A basic surface sets a puzzle for any binder. The site here, on the bacterial antitoxin AbiEi, a transcriptional regulator from a type IV toxin-antitoxin system, crowds together Arg43, His71, Lys72, Arg73, His74, Arg87, Lys89 and His91. Between them lie nonpolar patches such as Met88 and Ala90, and nearby sit Asn108 and Asp110. A binder has to satisfy the charge and cover the grease at once. The binder is a nanobody, which meets this surface with its framework and with two of its variable loops, CDR2 and CDR3. Every structure and every outcome below is a model's computed opinion of the interface, not a laboratory measurement. Residues are numbered sequentially along each chain, not by an antibody scheme.

The target sequence: MLLEDGTLKKLSQGLYYYPKITAFGDSPPKEDQLVRSFLKDDRFLLTSPNTYNRLGIGTTQLYNKRTVYNHKRHGEFKLGTRIFDFRMKAHFPKQLTPEFLLVDLVNNLDALGEDKQLILKNVLDKAKNMNTKKLIKSISAYGSIKAKKVFEPLL

The starting nanobody, our first template: QVQLVESGGGLVQAGGSLRLSCAASGRTISDYDMGWFRQAPGKERESVAAIYISYGSTHYADSVKGRFTISRDNSKNTVYLQMNSLKPEDTAVYYCAALGGGSDSSGKRNDYWGQGTQVTVSS

Computed backbone of the complex, before any changes:
């Protein structure tokens, strides 16, 4: 079987997606099981560009890909019908937080199809309404060099 | 641009040791999280060890903890993997990687990978 796309990997993982189709289901639990089985490690953070919508700052890009911060795999892998972008990182939280999401959005903004100037303006406005100490900790722990420069005027 | 060249692989008997080197050019490695990865035939590439710029921390795969040590020498712009007590299951192509923090003009994150060096551990 051939999946021809420059970003896709061969599919011989031996992993099986649970057959439960969109019941009441929250997609994250099913994807969580796929990632856990593939990684054979519980230390990961599954997210996606769609989770930035929880910040309420108007991100509109839709992706087929999910992001998995982890300690074991790096690169794109197709699990079931979906592409997961595994990114090794030293630090990521156990659960998504608003501060992490804001920092992560800025870290990844160049890879998104968003209006960068508008989103950055909204990011800075959102940051003003966050707890400064929590945000500084998140910037320090999780921010790229670029993200740290973006947040520098507020700090 | 970062270019990575691995060396130090070869054939070694079980229980032996090897030191892999990853010489970097183009940019200083002190600006990147660096990793060693390996791929055995028919398997997916997996991490072996990483050394992160944040906090200077290291991470090792469970299968190599206590046997392998990652280090770097910023003056030589080089990352090392010291491999001790080698086992036949350590046989693989070993790759050095700079784990991306940069973007190109297309807006994609750029990871940099070396060409790999073969390590073969005979019993």

Problem: In CDR3, the template's Asp111 hydrogen-bonds to the target's His74 and forms a salt bridge with its Arg87, while Gly100 only grazes Arg87. Is the variant with G100A and D111E worth synthesizing if my goal is tighter predicted binding?

Solution: No, it probably binds much worse, so the template stays. The model finds no dependable placement for this variant, which leaves no new contacts to read. Glu keeps the negative charge but is longer, which may upset a close fit; the pair alone can't show which substitution matters.

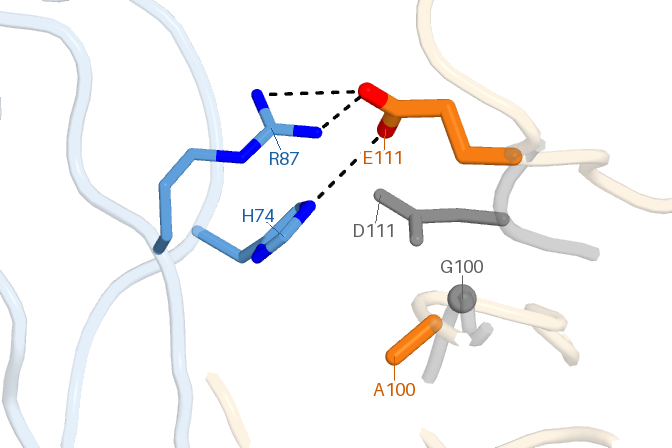
G100A and D111E in close-up, with the old side chains in gray, the new ones in orange and the target's His74 and Arg87 in blue. Each close-up shows one of several predicted models, with close polar atoms joined by dashes; some don't hold up in repeat predictions, and the text doesn't count them.

Problem: Leu99, also in CDR3, rests against the target's His74. Would you expect L99F to help this binder engage the target?

Solution: Yes, it should help, by a plain margin, and this variant becomes the template. Phe99 is modelled against both His74 and Met88. The likely reason is that a larger, aromatic side chain covers more of this patch.

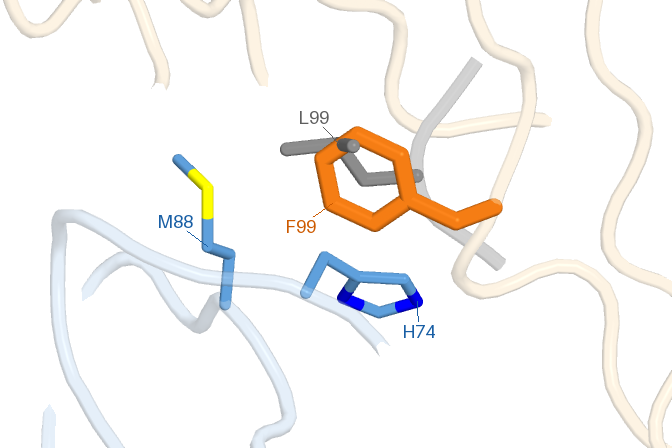
L99F in close-up, with the target's His74 and Met88.

Problem: The template now has Phe99 lying against the target's His74 and Met88. I only have budget for variants that improve predicted binding. Does F99S qualify?

Solution: It doesn't; predicted binding drops sharply, and Phe99 stays. The model no longer settles on a way for the two proteins to meet. Ser is small and polar, so it probably can't replace the nonpolar cover that Phe gives.

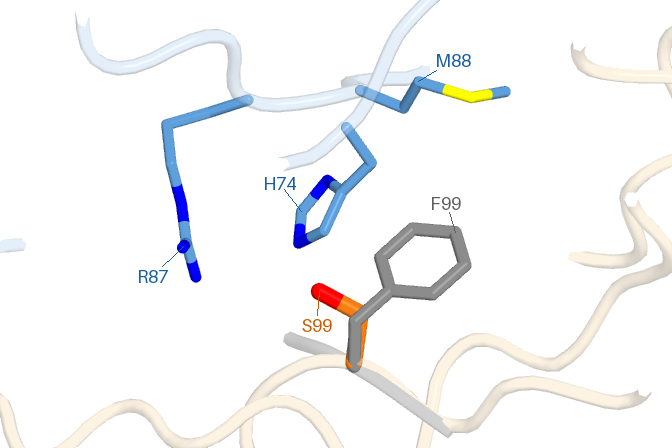
F99S in close-up, the variant laid onto the earlier design's pose, with the target's His74, Arg87 and Met88.

Problem: Tyr112 sits near the end of CDR3 and makes no steady contact with the target. Does Y112H weaken or strengthen predicted binding?

Solution: It weakens it, by a large step, and Tyr112 is kept. The variant gives no trustworthy complex. The contacts don't explain this; perhaps Tyr112 supports the loop from within the nanobody, but nothing here confirms that.

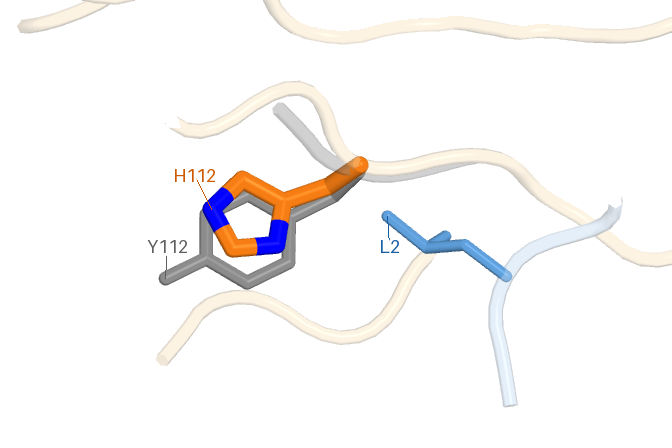
Y112H in close-up, the variant laid onto the earlier design's pose, with the target's Leu2.

Problem: Move to CDR2, where the template's Tyr52 lies against the target's Lys89 and Ala90. Say whether Y52V raises predicted binding.

Solution: It doesn't; it lowers it a great deal, and the template is unchanged. No reliable arrangement emerges. Val is nonpolar but much smaller and has no aromatic ring, so it probably covers too little of the Lys89 and Ala90 surface.

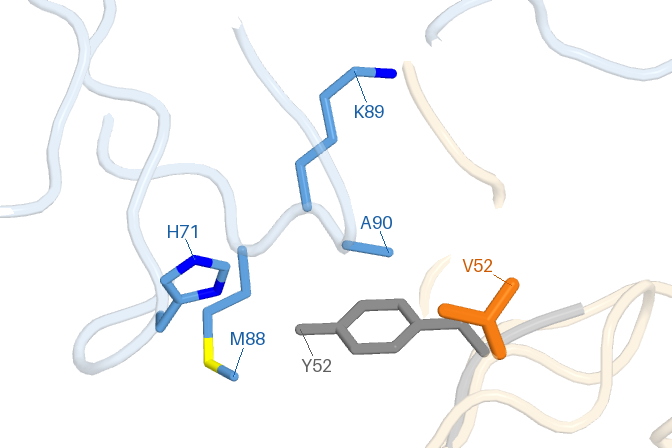
Y52V in close-up, the variant laid onto the earlier design's pose, with the target's His71, Met88, Lys89 and Ala90.

Problem: Back to Phe99, touching the target's His74 and Met88. This time the replacement is also nonpolar. Is the F99I variant worth synthesizing if my goal is tighter predicted binding?

Solution: No, it probably binds worse, though the drop is less severe than with F99S. The template keeps Phe99. Ile99 still touches His74 but loses Met88, and the modelled pose shifts. Being nonpolar seems to help here, yet the smaller, non-aromatic side chain appears to reach less.

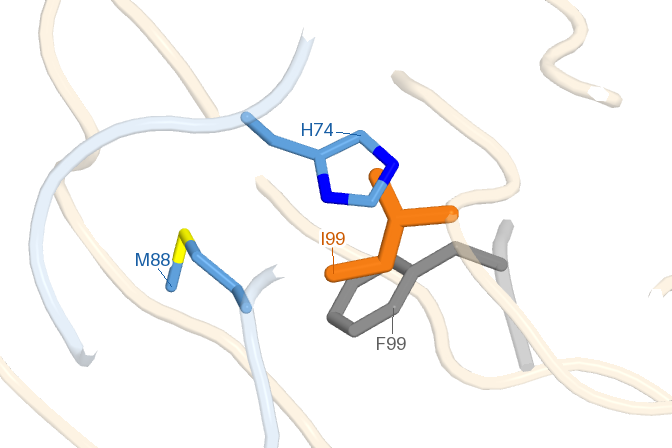
F99I in close-up, with the target's His74 and Met88.

Problem: Gln is longer than Ser and can form hydrogen bonds. Would you expect F99Q, which replaces the ring touching the target's His74 and Met88, to help this binder engage the target?

Solution: No, it should hinder engagement badly, and Phe99 remains. The model can't place the variant with any certainty. Extra length doesn't seem to make up for putting a polar group where a nonpolar one was.

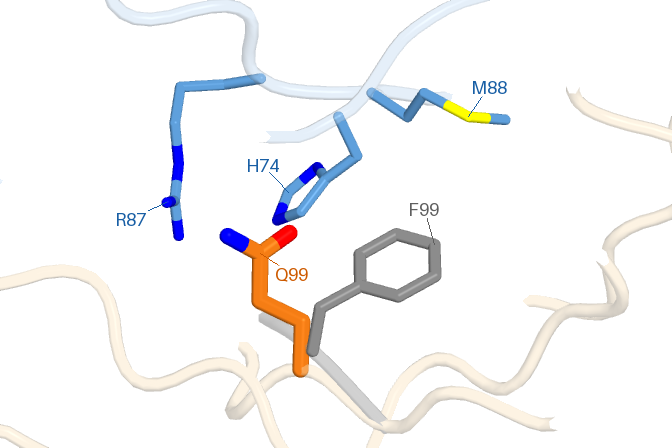
F99Q in close-up, the variant laid onto the earlier design's pose, with the target's His74, Arg87 and Met88.

Problem: Tyr52 covers the target's Lys89 and Ala90, and Leu is a bulkier nonpolar choice than Val. I only have budget for variants that improve predicted binding. Does Y52L qualify?

Solution: It doesn't; predicted binding goes down steeply, and Tyr52 stays in the template. Once more there is no firm complex to inspect. Since Leu is greasy and fairly large, what is missing may be the aromatic ring, which can lie well against a Lys side chain.

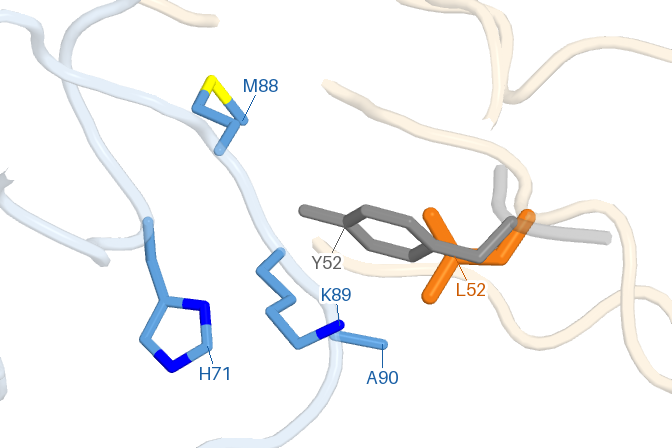
Y52L in close-up, the variant laid onto the earlier design's pose, with the target's His71, Met88, Lys89 and Ala90.

Problem: Asp111 holds the target's His74 by a hydrogen bond and its Arg87 by a salt bridge. Does D111W weaken or strengthen predicted binding to the target?

Solution: It weakens it, and heavily; the template keeps Asp111. The model offers no pose worth trusting. Trp is large and uncharged, so it can't form the salt bridge with Arg87, and its bulk may not fit.

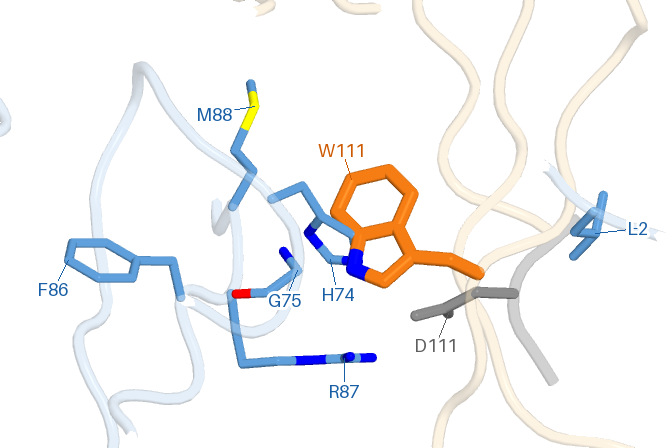
D111W in close-up, the variant laid onto the earlier design's pose, with the target's Leu2, His74, Gly75, Phe86, Arg87 and Met88.

Problem: Tyr is aromatic like Trp, but carries a hydroxyl group that can hydrogen-bond. Say whether D111Y, which removes the acid facing the target's His74 and Arg87, raises predicted binding.

Solution: It doesn't; it lowers it by a wide margin, and Asp111 is retained. The predicted complex is again too uncertain to read. A hydroxyl group is no substitute for a negative charge beside Arg87, which probably explains much of the loss.

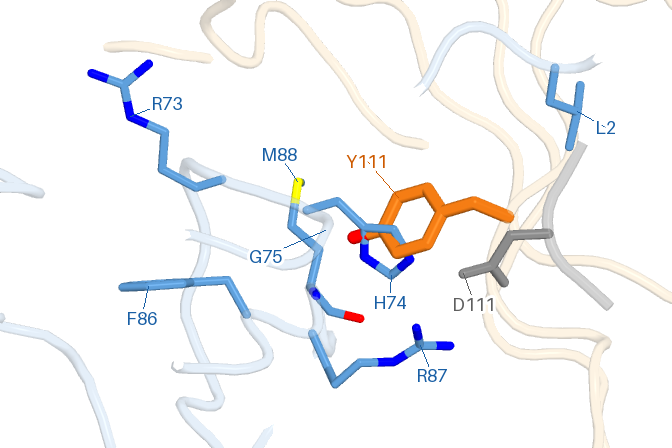
D111Y in close-up, the variant laid onto the earlier design's pose, with the target's Leu2, Arg73, His74, Gly75, Phe86, Arg87 and Met88.

Problem: Two small residues sit at the edge of contact: Ala50 in CDR2 just reaches the target's Met88, and Ser103 in CDR3 just reaches its Ala111. Is the variant with A50Y and S103K worth synthesizing if my goal is tighter predicted binding?

Solution: No, it probably binds far worse, so both small residues stay. The model loses its grip on how the partners meet. Both new side chains are much larger, and crowding is a possible cause, but the substitutions came together and neither can be singled out.

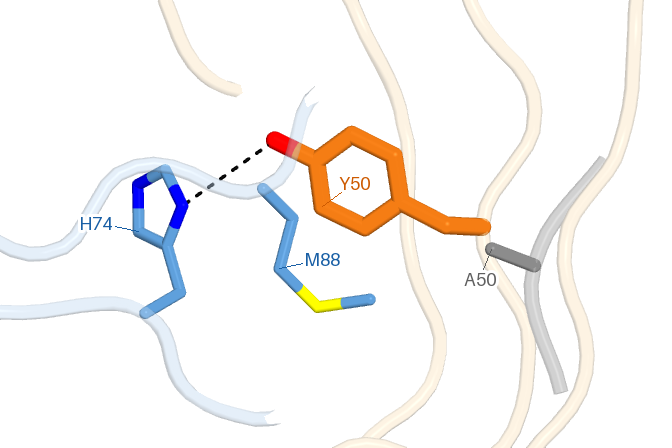
A50Y in close-up, with the target's His74 and Met88.

Problem: Asn is compact and polar. Would you expect F99N, in place of the ring against the target's His74 and Met88, to help this binder engage the target?

Solution: No, it should hinder engagement strongly, and the template holds. No settled pose comes out. Asn joins Ser and Gln: three polar side chains of different sizes all fail here, which suggests that polarity itself is the trouble.

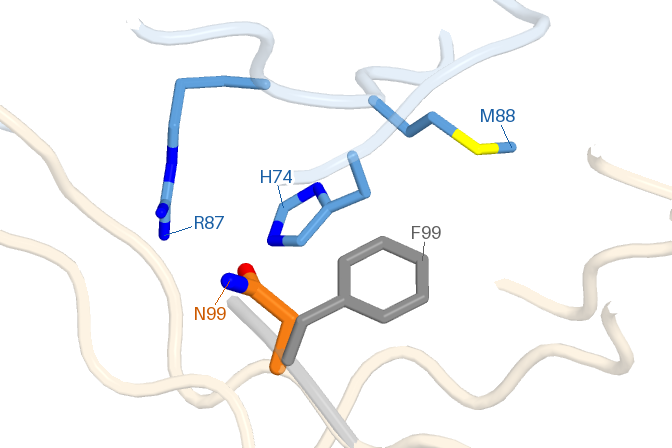
F99N in close-up, the variant laid onto the earlier design's pose, with the target's His74, Arg87 and Met88.

Problem: D111E appeared earlier beside G100A. Now it stands alone, with Asp111 still bonded to the target's His74 and Arg87. I only have budget for variants that improve predicted binding. Does D111E qualify?

Solution: It doesn't; predicted binding falls far, and Asp111 stays. There is no confident complex for Glu111 either. So this substitution is damaging by itself in the current template, and the right charge doesn't seem to be enough: the shorter acid probably fits better.

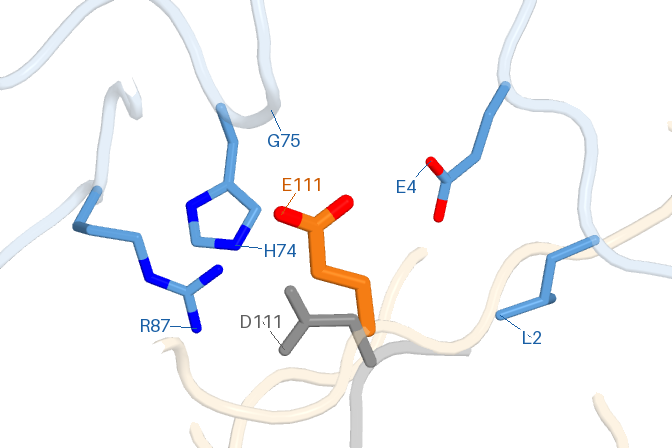
D111E in close-up, the variant laid onto the earlier design's pose, with the target's Leu2, Glu4, His74, Gly75 and Arg87.

Problem: Tyr52 lies against the target's Lys89 and Ala90. Does Y52K, which brings in a long, positively charged side chain, weaken or strengthen predicted binding?

Solution: It weakens it greatly, and Tyr52 is kept. The model can't commit to an interface. Lys lacks the aromatic ring and also places a positive charge near the target's own Lys89, where repulsion is likely.

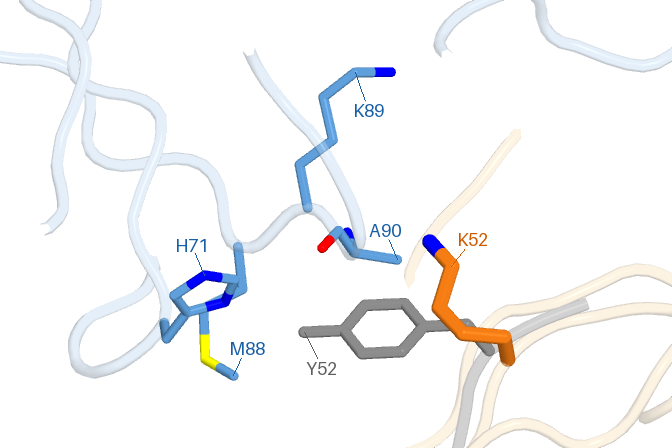
Y52K in close-up, the variant laid onto the earlier design's pose, with the target's His71, Met88, Lys89 and Ala90.

Problem: His59, toward the end of CDR2, rests on the target's His71. Say whether H59S raises predicted binding.

Solution: It doesn't; it lowers it, plainly rather than drastically, and His59 stays. Ser59 leaves His71 and only brushes Met88. The smaller side chain probably just covers less of the target.

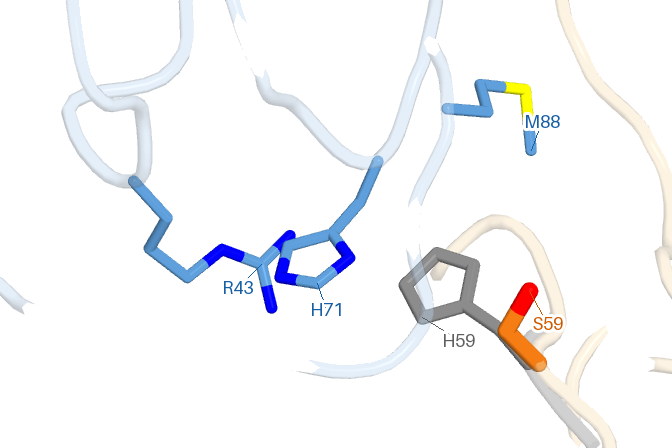
H59S in close-up, with the target's Arg43, His71 and Met88.

Problem: In the template, Tyr55 of CDR2 only skims the target's Ser140 and Lys148. Arg109 of CDR3 forms a salt bridge with the target's Asp85 but also lies against Arg87, a like charge. Is the variant with Y55D and R109K worth synthesizing if my goal is tighter predicted binding?

Solution: Yes, likely worth it: the model plainly prefers it, and it becomes the new template. Asp55 hydrogen-bonds to the target's His91. Lys109 gives up the Asp85 salt bridge and remains near Arg87, but hydrogen-bonds to Asn108 and lies against Ala111. An acid suits this basic surface, which may contribute, though the two substitutions can't be credited separately.

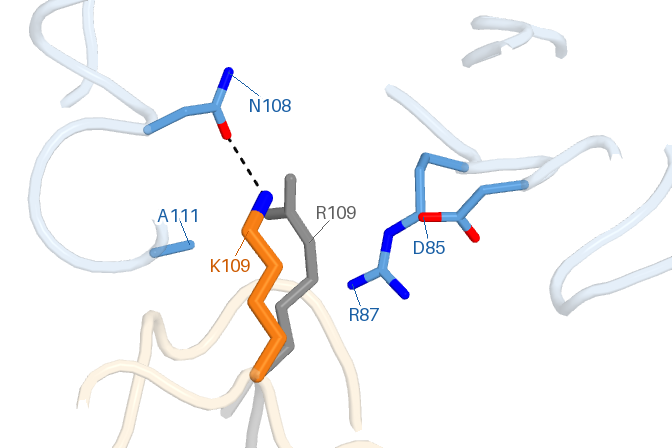
R109K in close-up, with the target's Asp85, Arg87, Asn108 and Ala111.

Problem: Gly107 in CDR3 slightly touches the target's Asp110 and Ala111, while Asp111 keeps its links to His74 and Arg87. Would you expect G107R and D111T together to help this binder engage the target?

Solution: No, it should hinder engagement, by a plain margin, and the template stands. Arg107 merely skims Asp110. Thr111 keeps a hydrogen bond to His74 but loses the salt bridge with Arg87. Elsewhere, the binder's His59 gains a hydrogen bond to the backbone of the target's His71, while its Asp62 loses a salt bridge with Arg43. Fewer charge pairs probably cost more than the new bond returns, but the blame can't be divided between the substitutions.

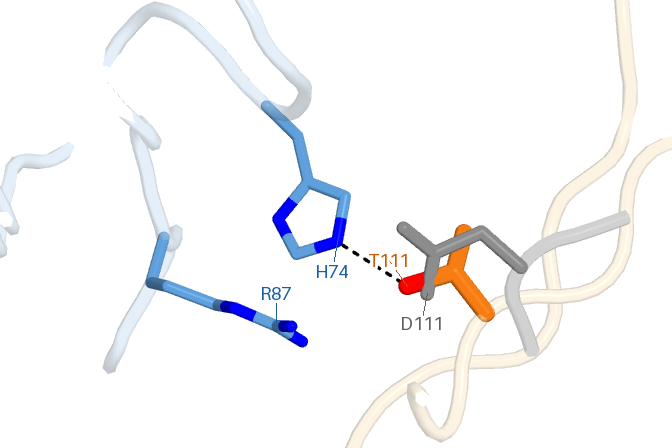
D111T in close-up, with the target's His74 and Arg87.

Problem: Gly107 has no side chain to offer the target's Asp110 and Ala111. I only have budget for variants that improve predicted binding. Does G107M, which adds a long nonpolar one, qualify?

Solution: It doesn't; predicted binding goes down, and Gly107 stays. Met107 does gain contact with the target's Asn108, but the pose shifts. His59 again picks up the hydrogen bond to the backbone of His71, and Asp62 again loses Arg43. The added bulk may force that shift, so that a local gain is paid for elsewhere.

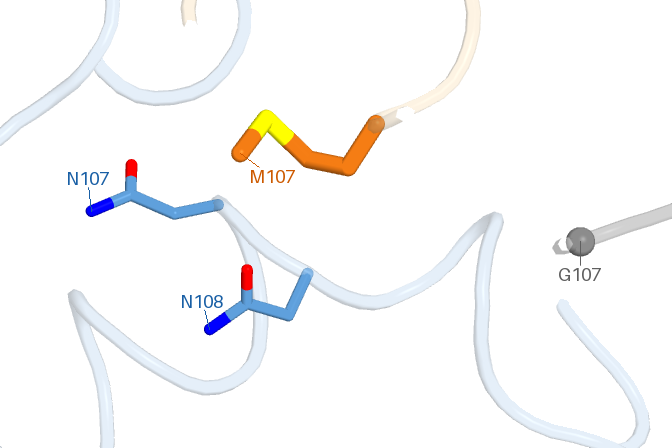
G107M in close-up, the old binder laid onto the new pose, with the target's Asn107 and Asn108.

The best design is therefore the template carrying L99F, Y55D and R109K, predicted to bind far better than the starting nanobody: QVQLVESGGGLVQAGGSLRLSCAASGRTISDYDMGWFRQAPGKERESVAAIYISDGSTHYADSVKGRFTISRDNSKNTVYLQMNSLKPEDTAVYYCAAFGGGSDSSGKKNDYWGQGTQVTVSS

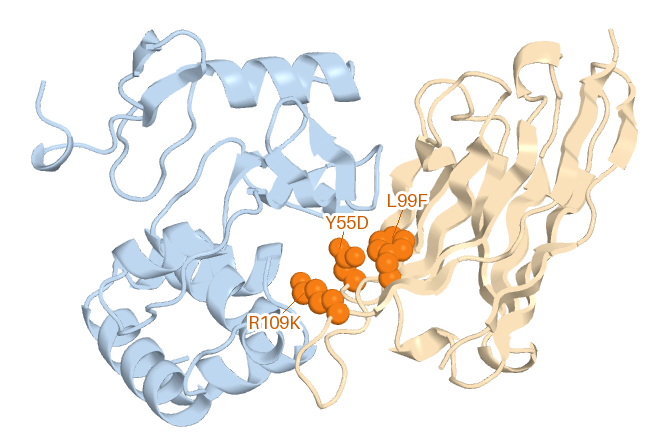
The whole final complex, with the target in pale blue, the binder in pale orange and the side chains that differ from the start as orange spheres.

What does this target want from a binder? The predictions favor an acid against the basic surface, and a particular one at position 111: Asp, which pairs with the target's Arg87 and His74. Glu, Trp and Tyr each fare far worse there, and Thr does worse in company with another substitution. At position 99 they favor a large aromatic side chain over the target's His74 and Met88; Phe beats Leu and Ile, and small or polar replacements are best avoided. At position 52 they favor Tyr against Lys89 and Ala90, since neither nonpolar side chains nor a positive one replaces it. His59 is preferred to Ser beside His71.

Asp55 and Lys109 look favorable as a pair, reaching His91 and Asn108, though their separate worth is unknown. Gly107 seems best left without a side chain: Met does worse alone, and Arg does worse alongside D111T. Tyr112 also merits caution, because a residue with no steady target contact can still matter to the prediction. Around these positions the modelled framework helps too, with Phe37 on His74 and Met88, Ser47 beside Lys72 and Met88, and Asp62 paired with Arg43. None of those three was varied directly, so their importance is inferred from contacts alone.